Interviewer: We start with a 75-residue minibinder against a Fido domain-containing protein from Actinomycetes.

The target sequence is: MVRDDLRTWLRVRQEVDWGDVREVTGPIRGRRDGILAAAALRDKPGETTRGDGLRAAWRQARTDAAAGEALGFRLLQEWQKLVLGLPEVPFRTLPAFAKEGRERYGLSAETPLLFDACLAESGTPHLSLTARAARLYLDVCFFHPFDDGNGRAALLALGFVLAREQILLDEVGPIQIRRYADDPVGALSLARIVRALAVATERRGQLSVGRPAMTEARRACRAARRDVSTRRRSPELMNEFIAEW

The starting design is: DKAIVRALSALLAYVDANTETASDWDLDLLWVDAYSIRLDANELEPTPGVDRLLKAAARVIKKIERELERRADER

Co-folded model of the target and the binder:
């Protein structure tokens, strides 16, 4: 029997305790757009074009979110044409591999229809917004619908779902770390990370001009101290931080 | 800006010191903190102190990501 990490994900997807992820409510925005910042990291020194496709696709996805578009494969496909600069980007026709061959994603006649159904679930509010966004991100990663650019497609889909609720993250780096289809703990962690990024974005966005970095550092420091104080940390270092404020 | 660099550096040292012993939940929060520190440092005027802070934050982020991957492999 050939390994199929998409089938594994479909089982894991049902087992993850998505309900354990607390809700976050928009509007939320910070001082920068995290997806545009991620696109800028694709540019090489002296070459400003590697991120152009992702930038264009993200601008379109934001427009589509503002218009209230429903997410389905056709919409994702339109963004992917921009990402790759290609006139057509069909669903893949072969099994796919990722993570240096560690994961293999199968393909059956039902796979494209099941993927489209999973995309549609992202709009159904039976789970918190951040849980739906995280699950959708992983759905795109593990269905692996395109021959190329599936990580970028996953990021756009997550960003779209959040943008429909007027949430624009100012940092997306922790979202893009490698995650595995057979890892329900990692899946739940992603949902918690999306929420944590939204909360951090909100705090930075609410800060008045002049002191945003210092105020956010104090909040993070206080939160970490409270969370860890039950573990017997050194409070003197943390108090020094706060006193410098 | 020196006071801000000192505060972010000490917070980063806190994050670094707790990476290997943190619960899965706490490690996720430390990870977001490390990215937030880097984001805040990037808003400062470039100085040798800010450059050192940015390099340290990058190292701590990579350390956390390796620990997260290690835990995922053991699961």

How does this design sit on the target?

Designer: The structures and binding effects here are all computed, and only experiments could confirm them. The binder has three helices. The first lays A7 and L11 against target F241. The second puts W31, V32 and Y35 on a largely nonpolar patch, flanked by salt bridges from D28 to target R192 and from E43 to target R31. The third reaches target I177 and Y180.

Interviewer: How does A10L together with L68F affect affinity?

Designer: Binder A10 grazes target L237, and L68 rests on target I177. Predicted affinity increases, so this variant becomes the working design. L10 has no steady partner, F68 stays on I177, and binder D28 gains packing against target S189. The aromatic ring may cover I177 better, but neither edit can be credited alone.

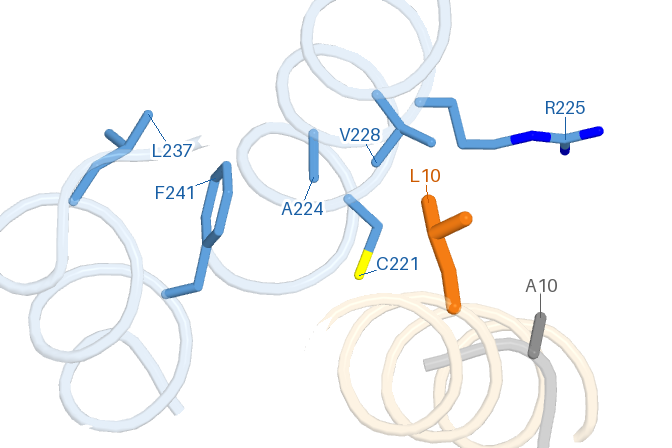
A10L is shown with the old side chain gray, the new one orange, and target residues including C221, L237 and F241 blue. The close-ups each come from a single predicted structure, whose polar contacts are dashed; the discussion ignores those that don't recur across predictions.

Interviewer: Suppose R75K is introduced. What happens to binding?

Designer: R75, the binder's last residue, forms a salt bridge with target D183 and touches V185. Binding would probably weaken greatly. No reliable pose emerges. Lysine keeps the charge, so arginine's reach or its flat, hydrogen-bonding tip may matter.

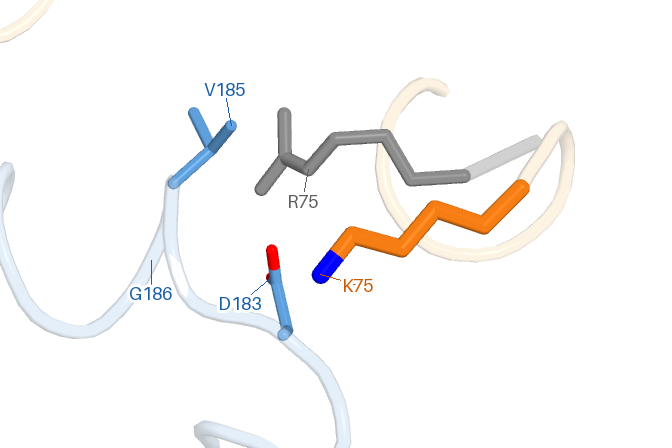
R75K is laid onto the earlier pose beside target D183, V185 and G186.

Interviewer: Should a variant with D26Y and D33N bind worse than the working design?

Designer: Both aspartates sit on the second helix without a steady target contact. Yes, it is predicted to bind far worse. Its placement is uncertain. Two negative charges disappear, but the contacts don't explain the loss.

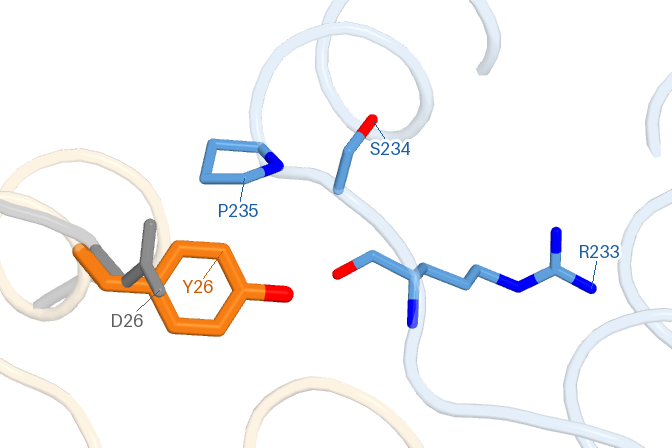
D26Y is overlaid on the earlier pose near target R233, S234 and P235.

Interviewer: Could D33I with D40M cost the binder some grip?

Designer: D33 has no regular partner, while D40, further along the helix, now only brushes target R31 and R204. Yes, the modelled grip loosens sharply, leaving no dependable pose. Losing an acid near two arginines might hurt, though the edits can't be separated.

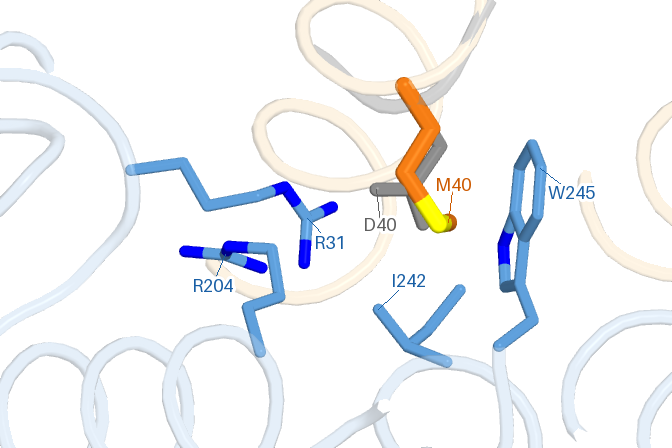
D40M is placed on the earlier pose with target R31, R204, I242 and W245.

Interviewer: What is the effect of E65N on affinity?

Designer: E65, on the third helix, lightly touches target I177. Computed affinity falls steeply, and the new contacts can't be established. So light a touch hardly explains that, although asparagine is a poorer helix former than glutamate.

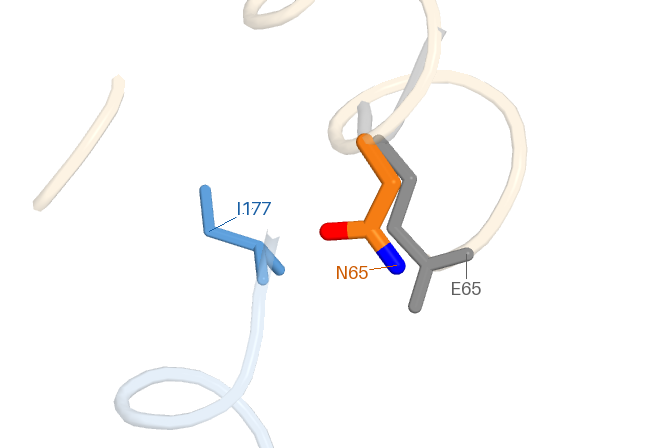
E65N is superimposed on the earlier pose next to target I177.

Interviewer: What would happen with R38H?

Designer: In the working design, R38 on the second helix makes a salt bridge with target E171. Binding is expected to become much weaker, with no clear docking position. Histidine is shorter and mostly uncharged, so it probably cannot maintain that bridge.

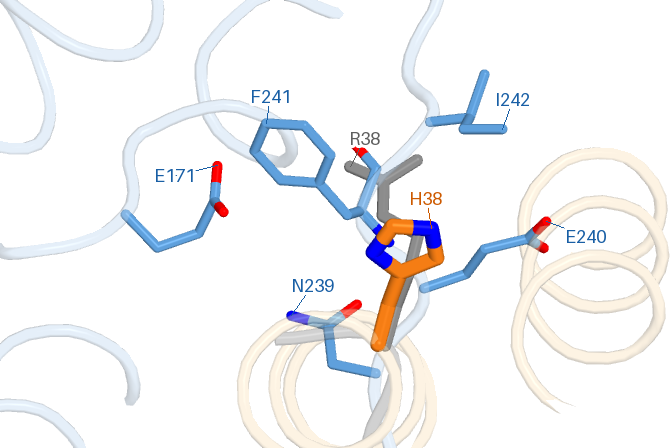
R38H appears with target residues including E171, E240 and F241.

Interviewer: In deciding what to keep, should we expect R75S to bind worse than the working design?

Designer: This again replaces the arginine that meets target D183 and V185. Yes, the prediction is far worse, and the pose is unresolved. Serine offers neither charge nor reach. Taken with lysine, it suggests a preference for arginine itself.

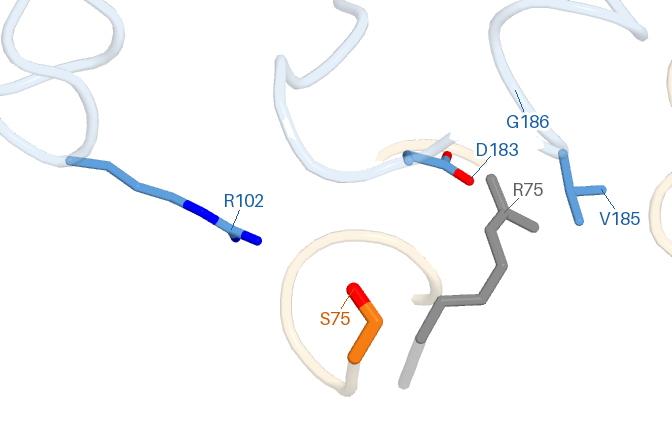
R75S is drawn with target R102, D183, V185 and G186.

Interviewer: Could L39E loosen the binder's hold?

Designer: L39, on the second helix, lies against target R32 and R204. Yes, the predicted hold loosens greatly, and no trustworthy arrangement remains. An acid might seem suited to arginines, but their side chains also have nonpolar stretches, which leucine probably covers better.

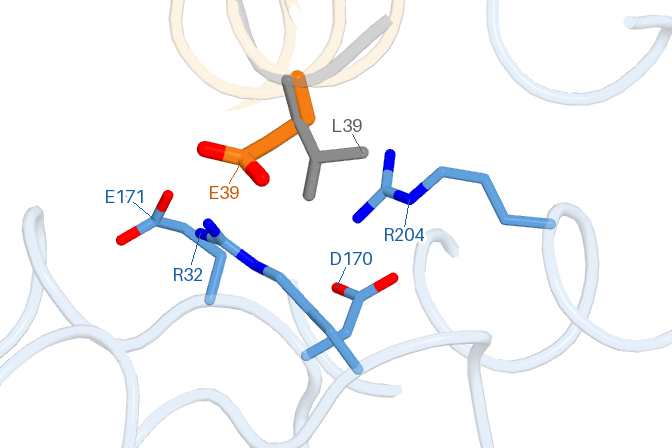
L39E is laid onto the earlier pose among target R32, D170, E171 and R204.

Interviewer: Assess D40E for its effect on affinity.

Designer: D40 is the aspartate skimming target R31 and R204. Predicted affinity drops heavily, with no settled pose. The charge is unchanged, so side-chain length may matter. That would also fit the variant containing methionine here, but the faint contacts don't establish it.

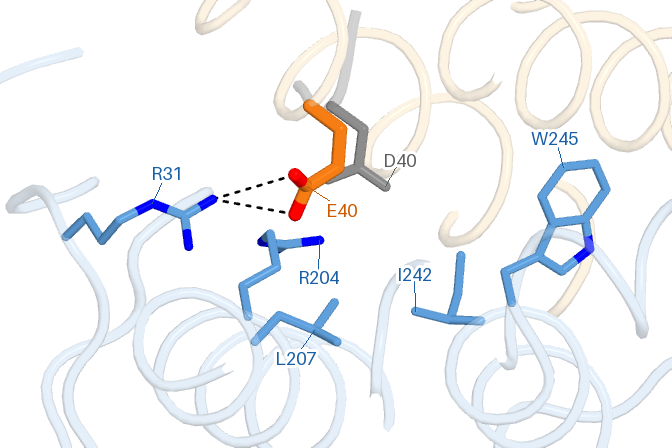
D40E is shown with target residues including R31, R204 and L207.

Interviewer: Suppose the binder carries I37Q. How would it fare?

Designer: I37, on the second helix, has no lasting contact with the target. Binding would likely weaken a great deal. The variant can't be placed reliably, and the interface offers no explanation. Isoleucine may instead support the binder's own fold.

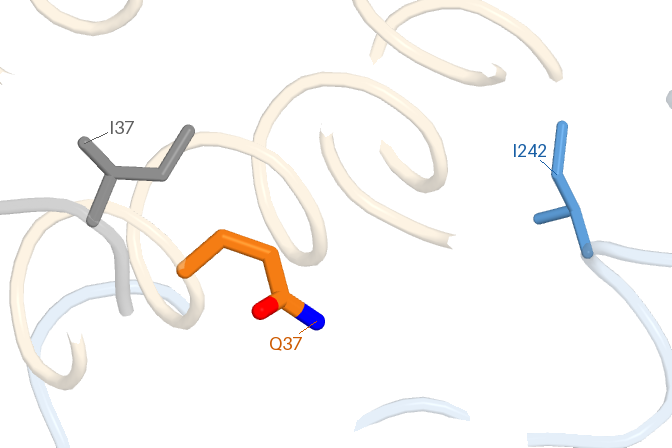
I37Q is pictured with target I242.

Interviewer: Should W25E bind worse than the working design?

Designer: W25, early in the second helix, leans on target R192. No, it is predicted to bind far better, and it becomes the working design. E25 still lies against R192, while the pose shifts and binder I4, L8 and L11 gain contacts with target G210, A213 and E216, respectively. A negative charge plausibly suits the arginine, though no salt bridge from E25 appears. The reseated first helix may also contribute.

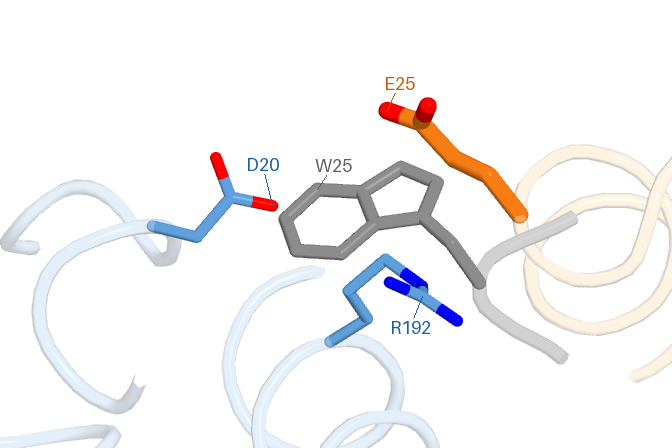
W25E is shown alongside target D20 and R192.

Interviewer: Could Y14K cost some grip?

Designer: Y14, on the first helix, now sits against target A220 and M238. Yes, the computed grip loosens severely. K14 finds no steady partner, and the binder adopts a different pose. A flexible, charged side chain is probably a poor substitute for a ring on this nonpolar surface.

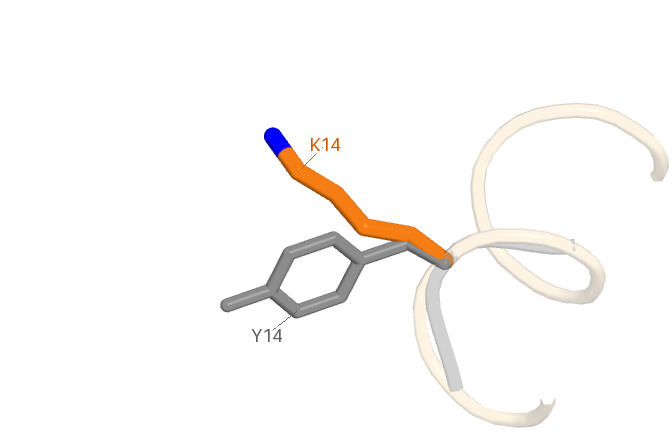
Y14K is shown with the old binder laid onto the new pose and no target residue close enough to draw.

Interviewer: How does D28Q change affinity?

Designer: D28, on the second helix, hydrogen-bonds to target S189, forms a salt bridge with R192, and nestles against both and I193. Modelled affinity decreases sharply, and no credible pose is found. Glutamine can hydrogen-bond, but its extra length and missing charge probably disrupt this network.

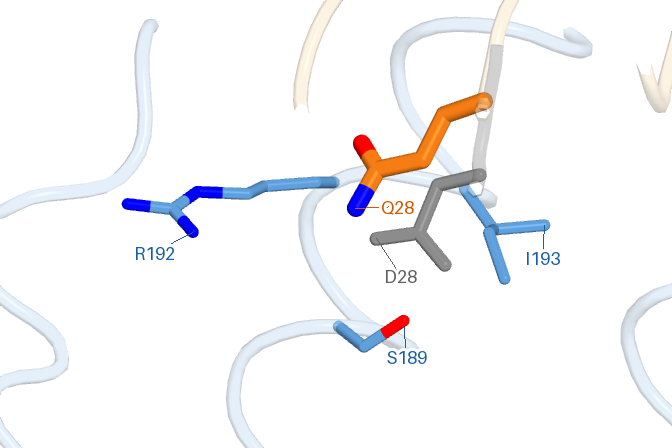
D28Q is drawn with target S189, R192 and I193.

Interviewer: And if D28H is introduced instead?

Designer: The same contacts with target S189, R192 and I193 are involved. Binding would probably be far weaker, again with uncertain placement. Both replacements point to a need for a small, negatively charged side chain.

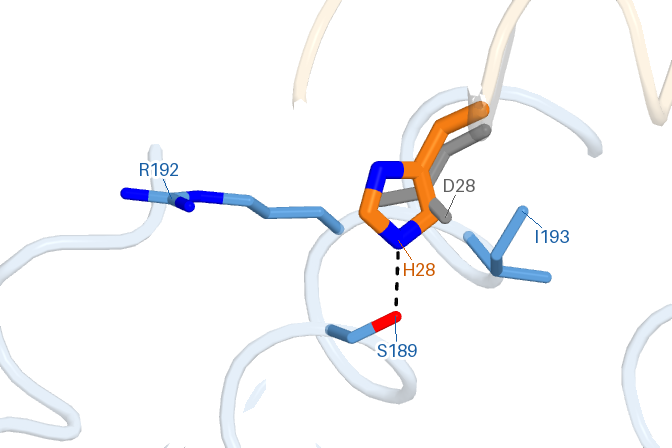
D28H appears beside target S189, R192 and I193.

Interviewer: Would W31F bind worse than the working design?

Designer: W31, midway along the second helix, contacts target I177 and I193. No, it is expected to bind better, and the edit joins the working design. F31 keeps I177 and trades I193 for target P174. Binder I4 moves from target G210 to M214, while binder S9 and L10 pick up target F241 and C221. Binder D24 loses its packing against target V185, and binder D33 loses a salt bridge it had acquired with target R219. The smaller ring may let the helices settle more snugly.

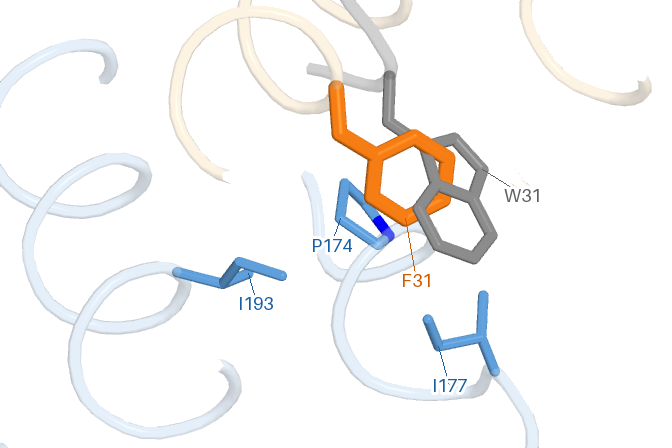
W31F is shown among target P174, I177 and I193.

Interviewer: Could L12M with D24Y weaken the hold?

Designer: L12, on the first helix, rests on target L237, and D24, on the second, grazes target V185 and R192. Yes, the predicted hold loosens. Y24 packs against V185, but M12 has no steady contact. The pose shifts, taking binder L8 off target A213 and binder L11 off target E216 and A220. Binder R75 gains packing against target D183, while binder E25 nears the like-charged target D20. Lost packing and repulsion may outweigh the gains, though neither edit is isolated.

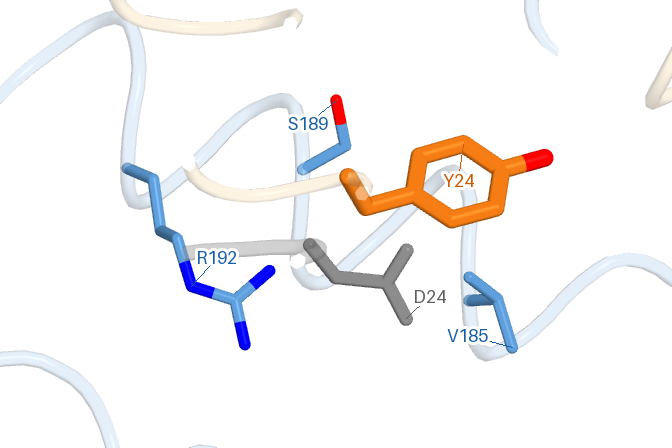
D24Y is pictured with target V185, S189 and R192.

Interviewer: Evaluate L12F together with E43L.

Designer: L12 touches target L237, while E43, late in the second helix, pairs with target R31 and lies against V209. Predicted affinity decreases. F12 has no stable partner, L43 only brushes R31 and V209, and binder D16 loses its hydrogen bond and packing with target S234. Leucine cannot replace the salt bridge, but either edit could be responsible.

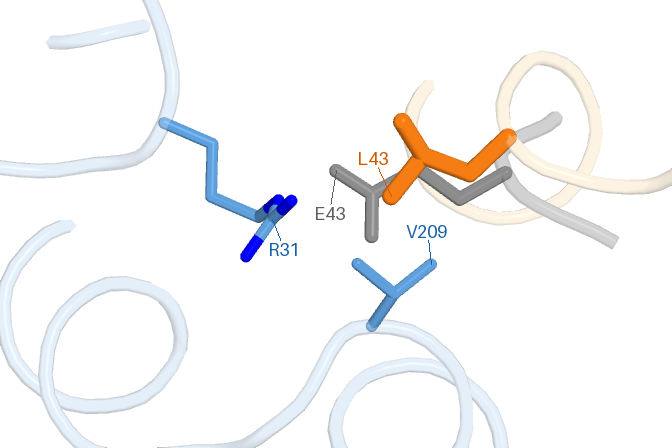
E43L is drawn with target R31 and V209.

Interviewer: Which design comes out best overall?

Designer: The one carrying A10L, W25E, W31F and L68F, which is predicted to bind far better than the start, with a confidently modelled interface.

Its sequence is: DKAIVRALSLLLAYVDANTETASDEDLDLLFVDAYSIRLDANELEPTPGVDRLLKAAARVIKKIEREFERRADER

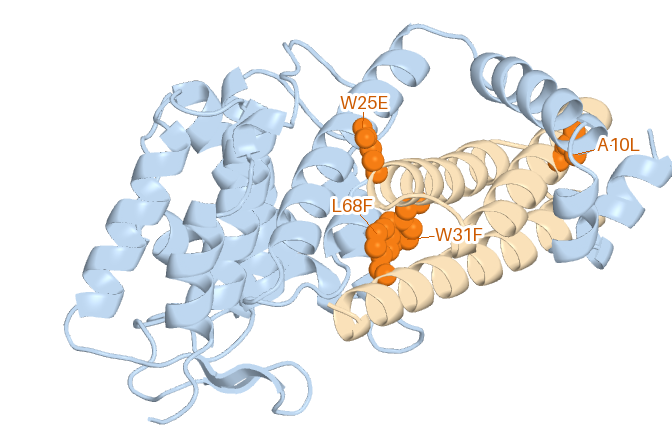
The whole final complex has the target in pale blue, the binder in pale orange, and side chains that differ from the start as orange spheres.

Interviewer: What does this target want from a binder?

Designer: The predictions favor nonpolar packing bordered by well-placed charges. On the binder's first helix, that means leucines at 8, 10, 11 and 12, with Y14 against target A220. On the second, F31, V32 and Y35 cover the patch around target P174, I177 and I193, with phenylalanine preferred to tryptophan at 31, and L39 lies against target R32 and R204. On the third, F68 adds cover for target I177.

For charges, they favor binder E25 and D28 beside target R192, binder E43 at target R31, and binder R75 at target D183. They also favor keeping binder I37, R38, D40 and E65, even where contacts give little reason.

They argue against charged replacements at 14 or 39, against neutralizing D28, and against assuming that a swap is safe because it preserves charge, as R75K and D40E both do.